# Reading a binder interface residue by residue: a minibinder on a plasmid stabilization protein

## The target and its site

The target is a plasmid stabilization protein from the Parcubacteria group, possibly one domain of a longer chain. Proteins with this annotation often belong to toxin–antitoxin systems, which help bacteria keep their plasmids.

Target sequence: MRRLLTTPRFDRRLETFLKRHPELTATVHRAMTVLTGERYPANFRTHKLGGILKGCLGASISFEYRIVFVLSPGTICFIDIGTHDEVYR

The site is built mostly from target helices. Leu14, Leu18, Val28 and Met32 offer greasy surface, with Thr25, Ala26 and His29 among them. Asp11, Glu15 and Glu23 add negative charge. To one side lie Leu4 and Thr6 on a strand, next to Met1 and Arg2 at the start of the chain.

The binder is a 92-residue helical minibinder.

Starting design: SREELIKVLSQAVLDAEEVQKEVARLFFPLWLRVAAHGEVKSKRFKNLLKELKKSIKKAEKKAKSKDLKKKVKKLQKQAKEVEKLAKEVENQ

Predicted complex (target, then binder):
Amino acid sequence: MRRLLTTPRFDRRLETFLKRHPELTATVHRAMTVLTGERYPANFRTHKLGGILKGCLGASISFEYRIVFVLSPGTICFIDIGTHDEVYR
Amino acid sequence: SREELIKVLSQAVLDAEEVQKEVARLFFPLWLRVAAHGEVKSKRFKNLLKELKKSIKKAEKKAKSKDLKKKVKKLQKQAKEVEKLAKEVENQ
Repeated sequence: MRRLLTTPRFDRRLETFLKRHPELTATVHRAMTVLTGERYPANFRTHKLGGILKGCLGASISFEYRIVFVLSPGTICFIDIGTHDEVYR
Repeated sequence: SREELIKVLSQAVLDAEEVQKEVARLFFPLWLRVAAHGEVKSKRFKNLLKELKKSIKKAEKKAKSKDLKKKVKKLQKQAKEVEKLAKEVENQ
């Protein structure tokens, strides 16, 4: 089980996101819980990100929305959530 | 324990989704504060817990079926358990 960390940016972005999309609350919770585990299912389509997000991973939490995180030994740090365009800004 | 608190909160998010999304949305930040920050003492955490109790009470008033009333009572028990466990973690 990885140690779960978040950034202050993520906390603010998540709060705004869940207000806009309350129907995704359980989806985001499940995604974060599974990603915090030592293994994650392929159905999140986790992949390395490029450009300004080089060094980060992205996972699809729905067709439109991504969650962005960084893995380190024993930790996961969530840094952003939003549409593809919103997280690549 | 902190681990017990995280498990109760995690299950409560899922259970609340079946009843009302607003209740689930309040359990989620409580889960996150504990899981990511070990936070049980802050004014924000305690205020979220108060808001959660109010939201569950509103869901209780709206629950018209026997099945929904039973699920809301489960959420009330989970919220009380969260408060109990948070006080135990706070006192460690």

Its helix 2 carries much of the contact. The binder's Phe28 sits among the target's Leu14, Leu18, Thr25, Val28, His29 and Met32, while Trp31 covers Leu4, His29 and Met32. Binder His37 hydrogen-bonds to target Thr6 and Asp11. From helix 1, Ser10 hydrogen-bonds to target His29, Val13 packs against the same histidine, and Glu17 rests on Ala26.

Every structure and outcome below is a model's prediction, and none has been tested in the laboratory. Each round starts from the best design so far and states its mutations before the result, leaving room for a guess.

## The charged edge and the start of the target chain

Round 1 makes the mutation Arg44Gln in binder helix 3. Arg44 forms a salt bridge with the target's Glu15. Computed binding stays about level, so the starting design remains the best design so far. Gln44 has no lasting contact with the target. Glutamine carries no charge and cannot replace the salt bridge, which suggests that this ion pair adds little to the prediction.

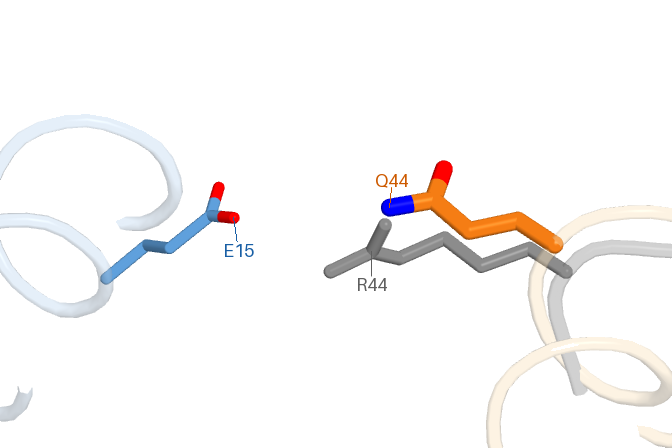
Arg44Gln on the binder, with the old side chain in gray, the new one in orange and the target's Glu15 in blue. These views use one predicted model apiece and draw its polar contacts as dashes; some don't hold up in repeat predictions, and the text doesn't count them.

Round 2 is Ala35Arg, in binder helix 2. Ala35 only grazes the target's Leu4. The mutation is expected to enhance affinity, and Arg35 is carried forward. The new side chain hydrogen-bonds to the backbone of target Arg2 and lies against Leu4. Elsewhere, binder Arg33 gains a salt bridge with target Glu15, while Trp31 loses its packing on Leu4 and Met32. A likely reason for the gain is that arginine is long enough to offer both a greasy stem and a polar end.

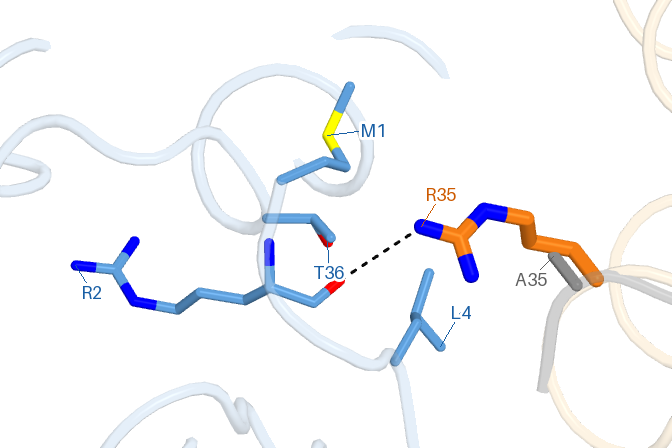
Ala35Arg, shown with the target's Met1, Arg2, Leu4 and Thr36.

Round 3 tries Arg33Ile, removing the arginine that has just paired with the target's Glu15. Predicted affinity hardly moves, and Arg33 stays. Ile33 finds no stable partner on the target. As with Arg44, losing a salt bridge to Glu15 seems to cost little in the model.

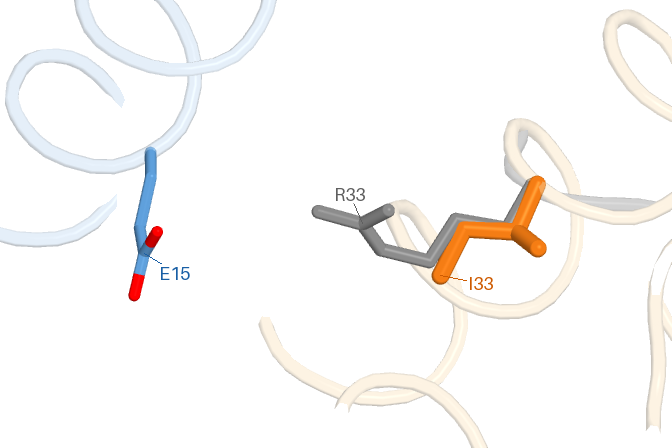
Arg33Ile, shown with the target's Glu15.

Round 4 returns to the same residue and the same salt bridge with Arg33Ser. Again there is no real change in computed binding, and the best design so far keeps Arg33. Ser33, small and uncharged, makes no steady contact either. A greasy and a polar replacement give the same result, so the position appears tolerant in this version of the design.

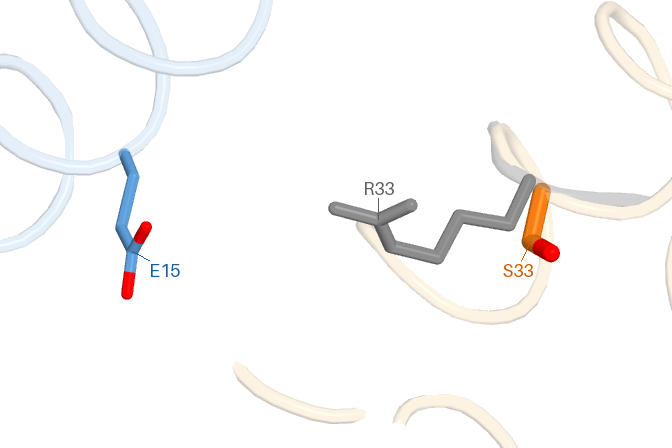
Arg33Ser, shown with the target's Glu15.

## The middle of binder helix 2

Round 5 makes the mutation Pro29Trp. Pro29 sits beside the central Phe28 but has no steady contact with the target. Computed binding goes up, and Trp29 joins the best design so far. The new ring packs on the target's Leu14 and Glu15. Binder Trp31 recovers its contact with Leu4, and Arg33 now pairs with Asp11 instead of Glu15. Some smaller contacts disappear, including a hydrogen bond from Glu17 to the backbone of target Ala26. The gain probably reflects a large aromatic surface covering a spot that proline left empty.

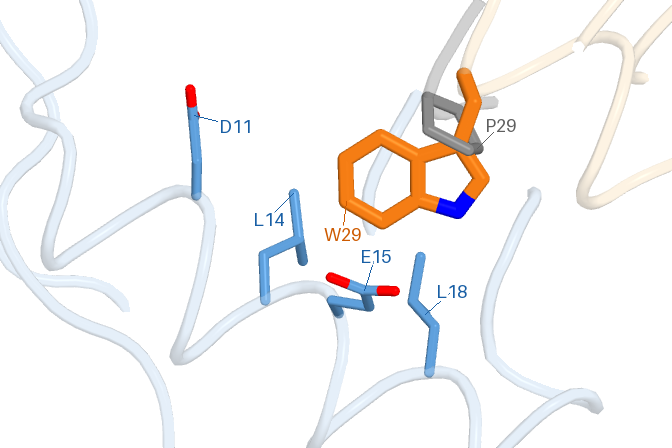
Pro29Trp, shown with the target's Asp11, Leu14, Glu15 and Leu18.

Round 6 is Phe28Ile, at the residue that packs on the target's Leu14, Leu18, Thr25, Val28, His29 and Met32. This one is expected to reduce affinity, and Phe28 is kept. Ile28 holds on to Leu18, Thr25 and His29 but loses Leu14, Val28 and Met32. Isoleucine is greasy too, but smaller and without a ring, so it likely fills less of this broad pocket.

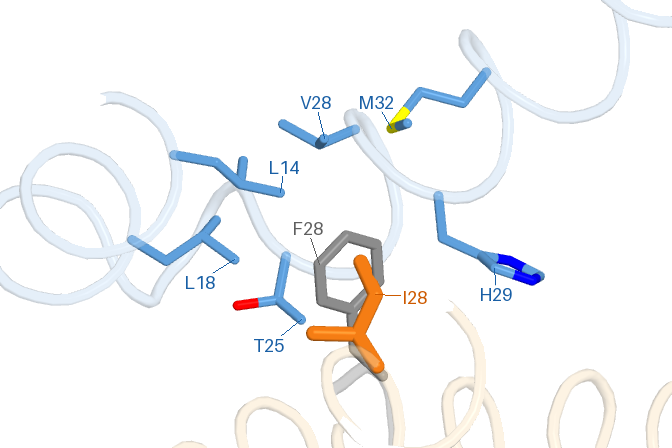
Phe28Ile, shown with the target's Leu14, Leu18, Thr25, Val28, His29 and Met32.

## The strand side of the site

Round 7 places a charge near the target's strand with Ala36Asp. Ala36 packs on the target's Leu4. Computed binding goes down, so alanine remains. Asp36 does gain a hydrogen bond to target Thr6, but Trp31 loses Leu4, Arg35 loses the backbone of Arg2, and His37 loses Thr6. One new polar contact appears to be a poor trade for three existing ones, and a charged group suits greasy Leu4 badly.

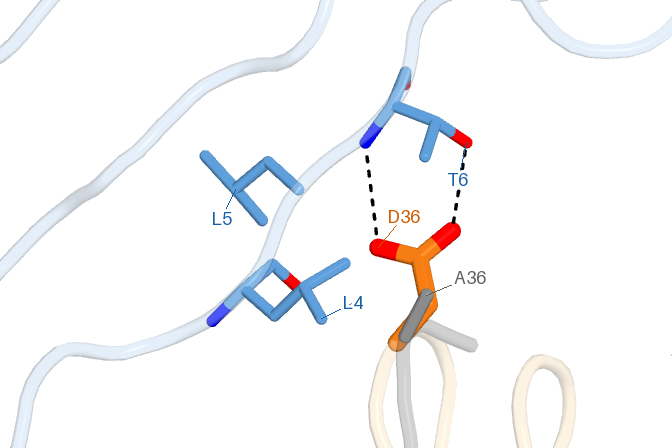
Ala36Asp, shown with the target's Leu4, Leu5 and Thr6.

Round 8 combines two mutations, Leu14Ile in binder helix 1 and Leu32Ala in helix 2. The binder's Leu14 lightly touches target Ala26 and His29; Leu32 has slight contact with the target's Leu4, Thr6, Asp11, Leu14 and Met32. Together they are expected to reduce affinity greatly, and neither is kept. Neither new residue holds a steady contact, and the binder's Arg33 and His37 both lose their bonds to the target. The smaller alanine may leave a gap, but the pair was not tested separately, so the blame cannot be assigned.

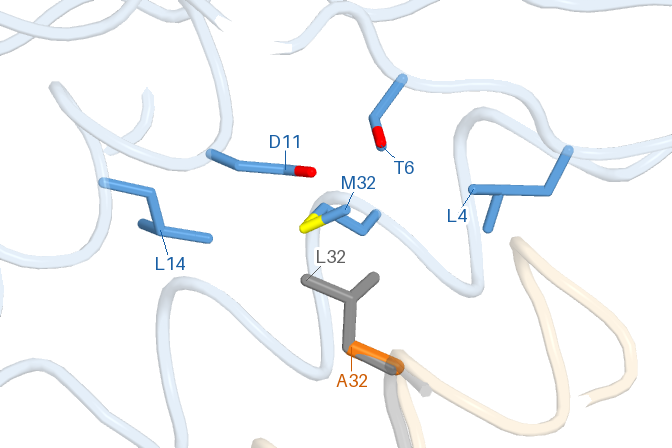
Leu32Ala, shown with the target's Leu4, Thr6, Asp11, Leu14 and Met32.

Round 9 goes back to the alanine resting on the target's Leu4, this time with Ala36His. Predicted affinity drops, and Ala36 stays in the best design so far. His36 looks busy: it hydrogen-bonds to the backbone of target Leu4 and to Thr6, and packs on Leu5. Yet Arg33 loses its salt bridge with Asp11, and His37 loses its hydrogen bonds to Thr6 and Asp11. The larger side chain probably displaces its neighbors' contacts.

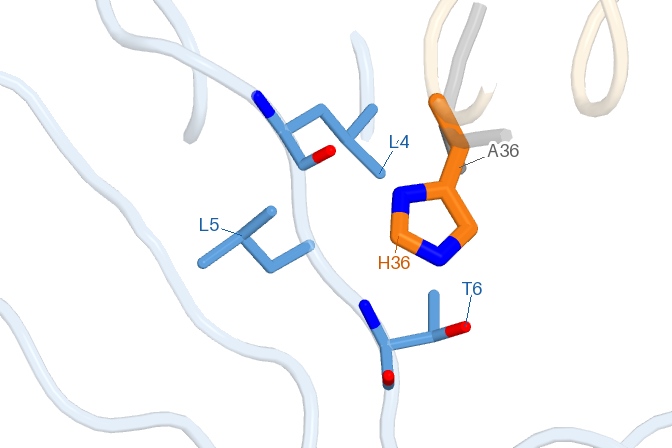
Ala36His, shown with the target's Leu4, Leu5 and Thr6.

## Binder helix 1 and the start of helix 2

Round 10 is Ala24Lys, near the start of binder helix 2, where Ala24 just reaches the target's Thr25. The change is expected to reduce affinity, and it is dropped. Lys24 packs more fully on Thr25, but Lys21 lets go of target Glu23 and Phe28 loses Met32. The bulkier, charged side chain may disturb these neighbors.

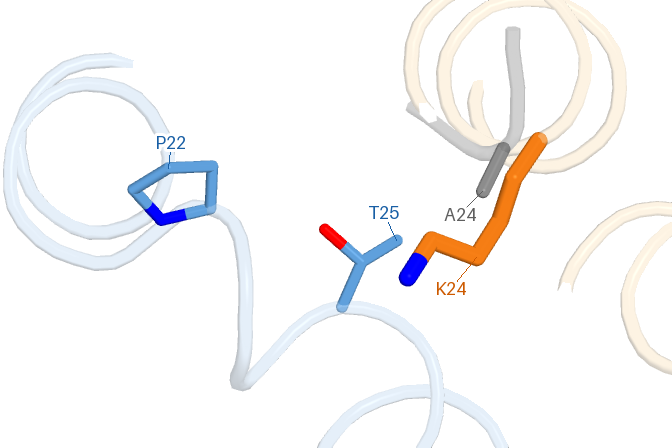
Ala24Lys, shown with the target's Pro22 and Thr25.

Round 11 swaps charge for grease with Glu17Leu. In helix 1, Glu17 packs on the target's Ala26. Computed binding falls sharply, leaving Glu17 in place. Leu17 still packs on Ala26, and the only listed loss is the contact between binder Trp31 and target Leu4. These contacts do not explain so large a drop.

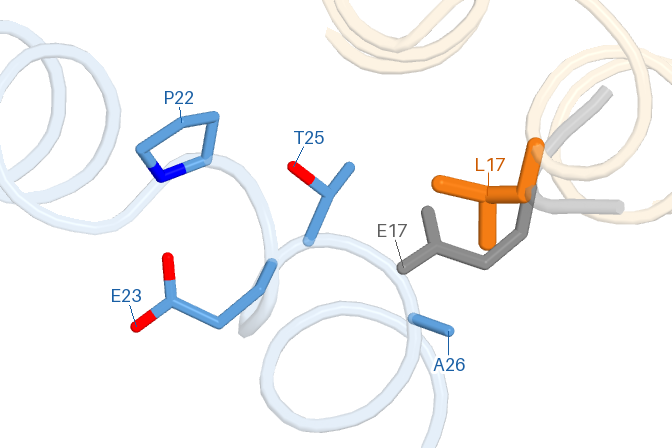
Glu17Leu, shown with the target's Pro22, Glu23, Thr25 and Ala26.

Round 12 makes the mutation Ser10Asp, at the residue hydrogen-bonded to the target's His29. Computed binding is essentially unchanged, and serine stays. Asp10 keeps the hydrogen bond and also packs on the histidine. Both side chains are small and polar, which fits their similar results.

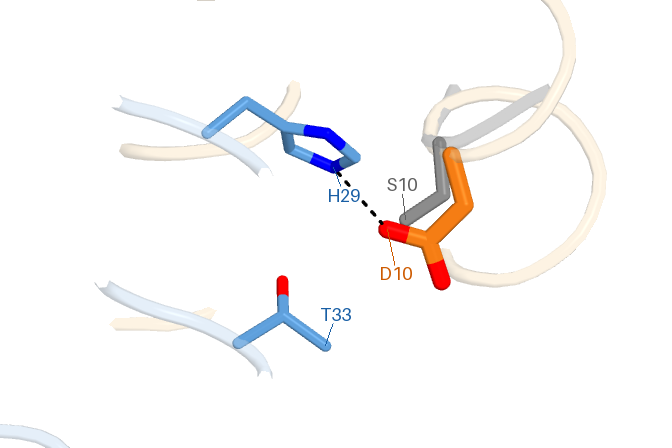
Ser10Asp, shown with the target's His29 and Thr33.

## Paired changes across the interface

Round 13 makes two neighboring mutations, Arg35Ala and Ala36Val. Arg35 hydrogen-bonds to the backbone of target Arg2 and packs on Leu4, which Ala36 also touches. The pair is expected to reduce affinity, so both original residues remain. Ala35 only skims Leu4, while Val36 packs on Leu4, Leu5 and Thr6. His37 loses its hydrogen bond to Thr6. Shortening Arg35 removes its polar reach, a plausible part of the cost, though the two changes cannot be separated here.

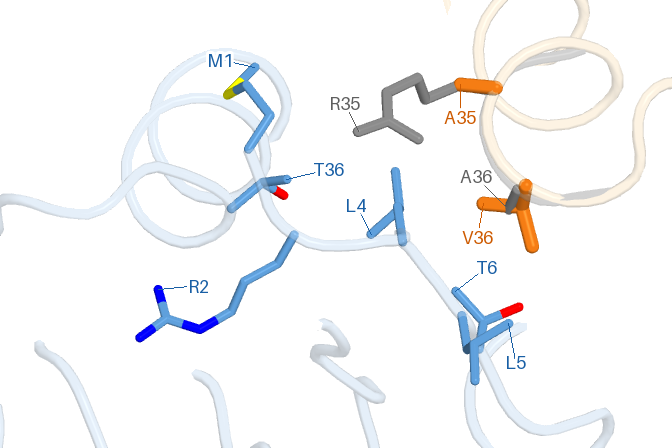
Arg35Ala and Ala36Val, shown with the target's Met1, Arg2, Leu4, Leu5, Thr6 and Thr36.

Round 14 joins Val13Phe and Lys21Leu. Val13 packs on the target's His29, and Lys21 lies against Pro22 and Glu23. Computed binding goes down by a large margin, and neither mutation is adopted. Phe13 spreads over target Thr25, Ala26 and His29, but Leu21 has no steady contact, Ser10 loses its hydrogen bond to His29, and Phe28 loses Val28 and Met32. The larger ring may crowd the residues around it; how much each mutation contributes is unknown.

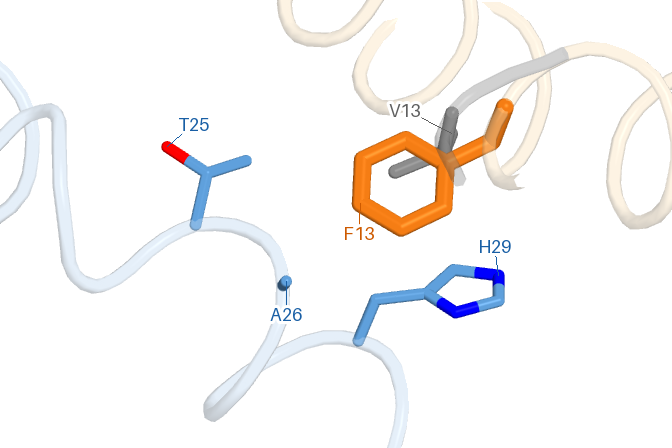
Val13Phe, shown with the target's Thr25, Ala26 and His29.

Round 15 pairs Trp31Tyr with Arg33Lys. Trp31 packs on the target's Leu4, His29 and Met32, and Arg33 forms a salt bridge with Asp11. A large loss of affinity is predicted, and the best design so far is unchanged. Tyr31 keeps only His29, Lys33 has no steady contact, and Phe28 loses Met32. Tyrosine's smaller ring likely covers less greasy surface, but the lysine may share the blame.

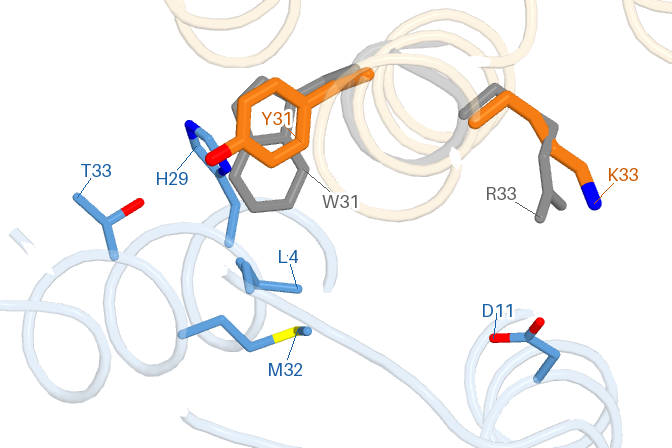
Trp31Tyr and Arg33Lys, shown with the target's Leu4, Asp11, His29, Met32 and Thr33.

## The target's Pro22–Ala26 stretch and its surroundings

Round 16 introduces Leu14Asn and Glu17Gln together in binder helix 1. Leu14 has light contact with the target's Ala26 and His29, and Glu17 packs on Ala26. The double change is expected to enhance affinity, and both mutations are carried forward. Asn14 touches the same two residues just as lightly. Gln17 keeps Ala26 and adds hydrogen bonds to the backbone of target Pro22, Thr25 and Ala26. A neutral, polar side chain seems well matched to exposed backbone, though the gain belongs to the pair as tested.

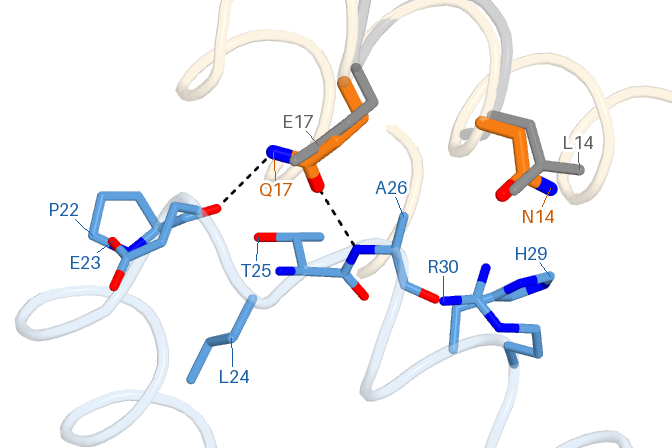
Leu14Asn and Glu17Gln, shown with the target's Pro22, Glu23, Leu24, Thr25, Ala26, His29 and Arg30.

Round 17 combines Ser10Arg and Ala36Met. Ser10 hydrogen-bonds to the target's His29, and Ala36 packs on Leu4. Computed binding drops steeply, so serine and alanine stay. Arg10 packs on His29 without the hydrogen bond, Met36 reaches both Leu4 and Thr6, and Trp31 loses Met32. Both new side chains are much larger, and either may disturb the fit.

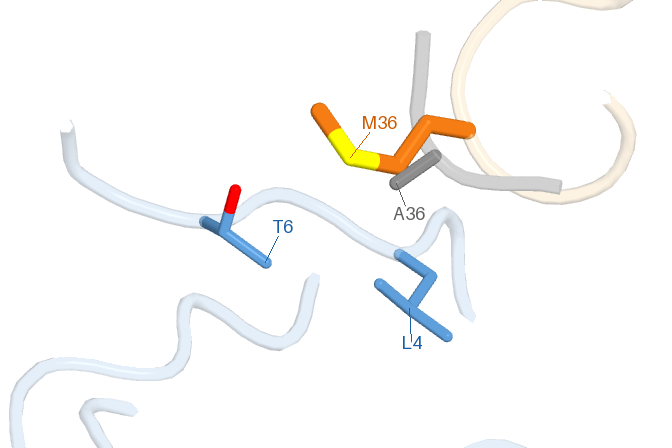
Ala36Met, shown with the target's Leu4 and Thr6.

Round 18 is Arg25Gln, in binder helix 2. Arg25 has only slight contact with the target's Leu18 and Thr25. Predicted affinity stays about the same, and the arginine is retained. Gln25 nevertheless hydrogen-bonds to the backbone of Leu18 and packs on Leu18, Pro22 and Thr25, while Trp29 also gains Leu18. The contacts do not show why these additions bring no benefit.

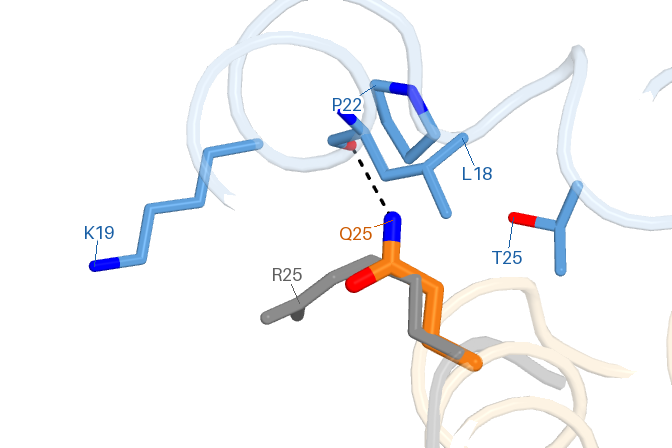
Arg25Gln, shown with the target's Leu18, Lys19, Pro22 and Thr25.

Round 19 tests Gln17Leu. Gln17 packs on the target's Ala26 and hydrogen-bonds to the backbone of Pro22, Thr25 and Ala26. The change is expected to reduce affinity, and glutamine is kept. Leu17 merely brushes Pro22, Glu23 and Ala26. Leucine's side chain cannot form hydrogen bonds, which probably accounts for at least part of the loss.

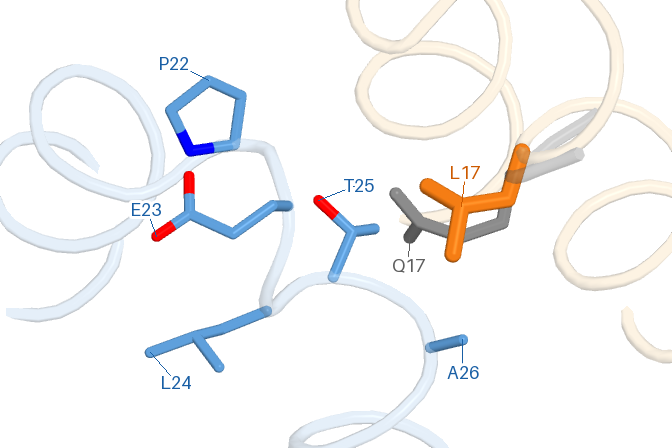
Gln17Leu, shown with the target's Pro22, Glu23, Leu24, Thr25 and Ala26.

## The best design and what this target wants

The overall best design is the one from round 16, carrying Ala35Arg, Pro29Trp, Leu14Asn and Glu17Gln. Its computed binding is far better than that of the starting design.

Final design: SREELIKVLSQAVNDAQEVQKEVARLFFWLWLRVRAHGEVKSKRFKNLLKELKKSIKKAEKKAKSKDLKKKVKKLQKQAKEVEKLAKEVENQ

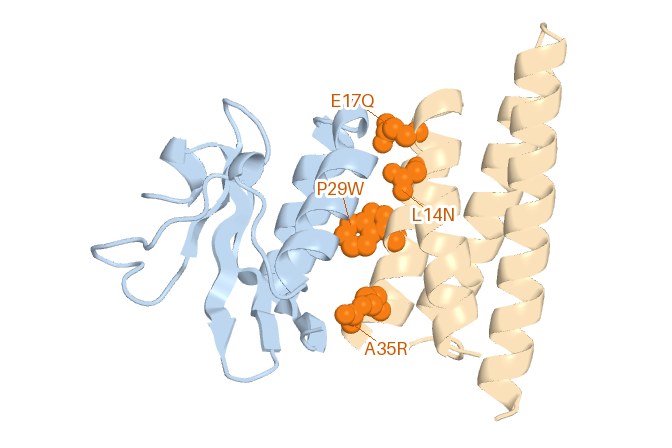
The whole complex, with the target in pale blue, the binder in pale orange and the side chains that differ from the start as orange spheres.

The predictions favor a broad aromatic core on binder helix 2. Position 28 wants phenylalanine over isoleucine, and position 29 gains from tryptophan over the target's Leu14 and Glu15. Trp31 also looks valuable, though its only replacement came with a change at position 33.

At the edge, position 35 favors a long side chain with a polar end, able to reach the backbone of target Arg2 while lying on Leu4. Position 36 favors small alanine: aspartate and histidine both do worse alone, and valine and methionine do worse in combinations. Alanine is also preferred over lysine at position 24.

On helix 1, position 17 favors a polar side chain facing the target's Pro22–Ala26 stretch. Leucine does worse there than either glutamate or glutamine, while glutamine's advantage over glutamate was seen only alongside Asn14. Position 10 accepts serine or aspartate near target His29.

Charge alone is a weak guide. The salt bridge from Arg44 to Glu15 can go at little predicted cost, as could the one from Arg33 before Trp29 arrived; the later pairing with Asp11 was never tested alone. The main thing to avoid is a bulkier residue that wins contacts of its own while its neighbors lose theirs.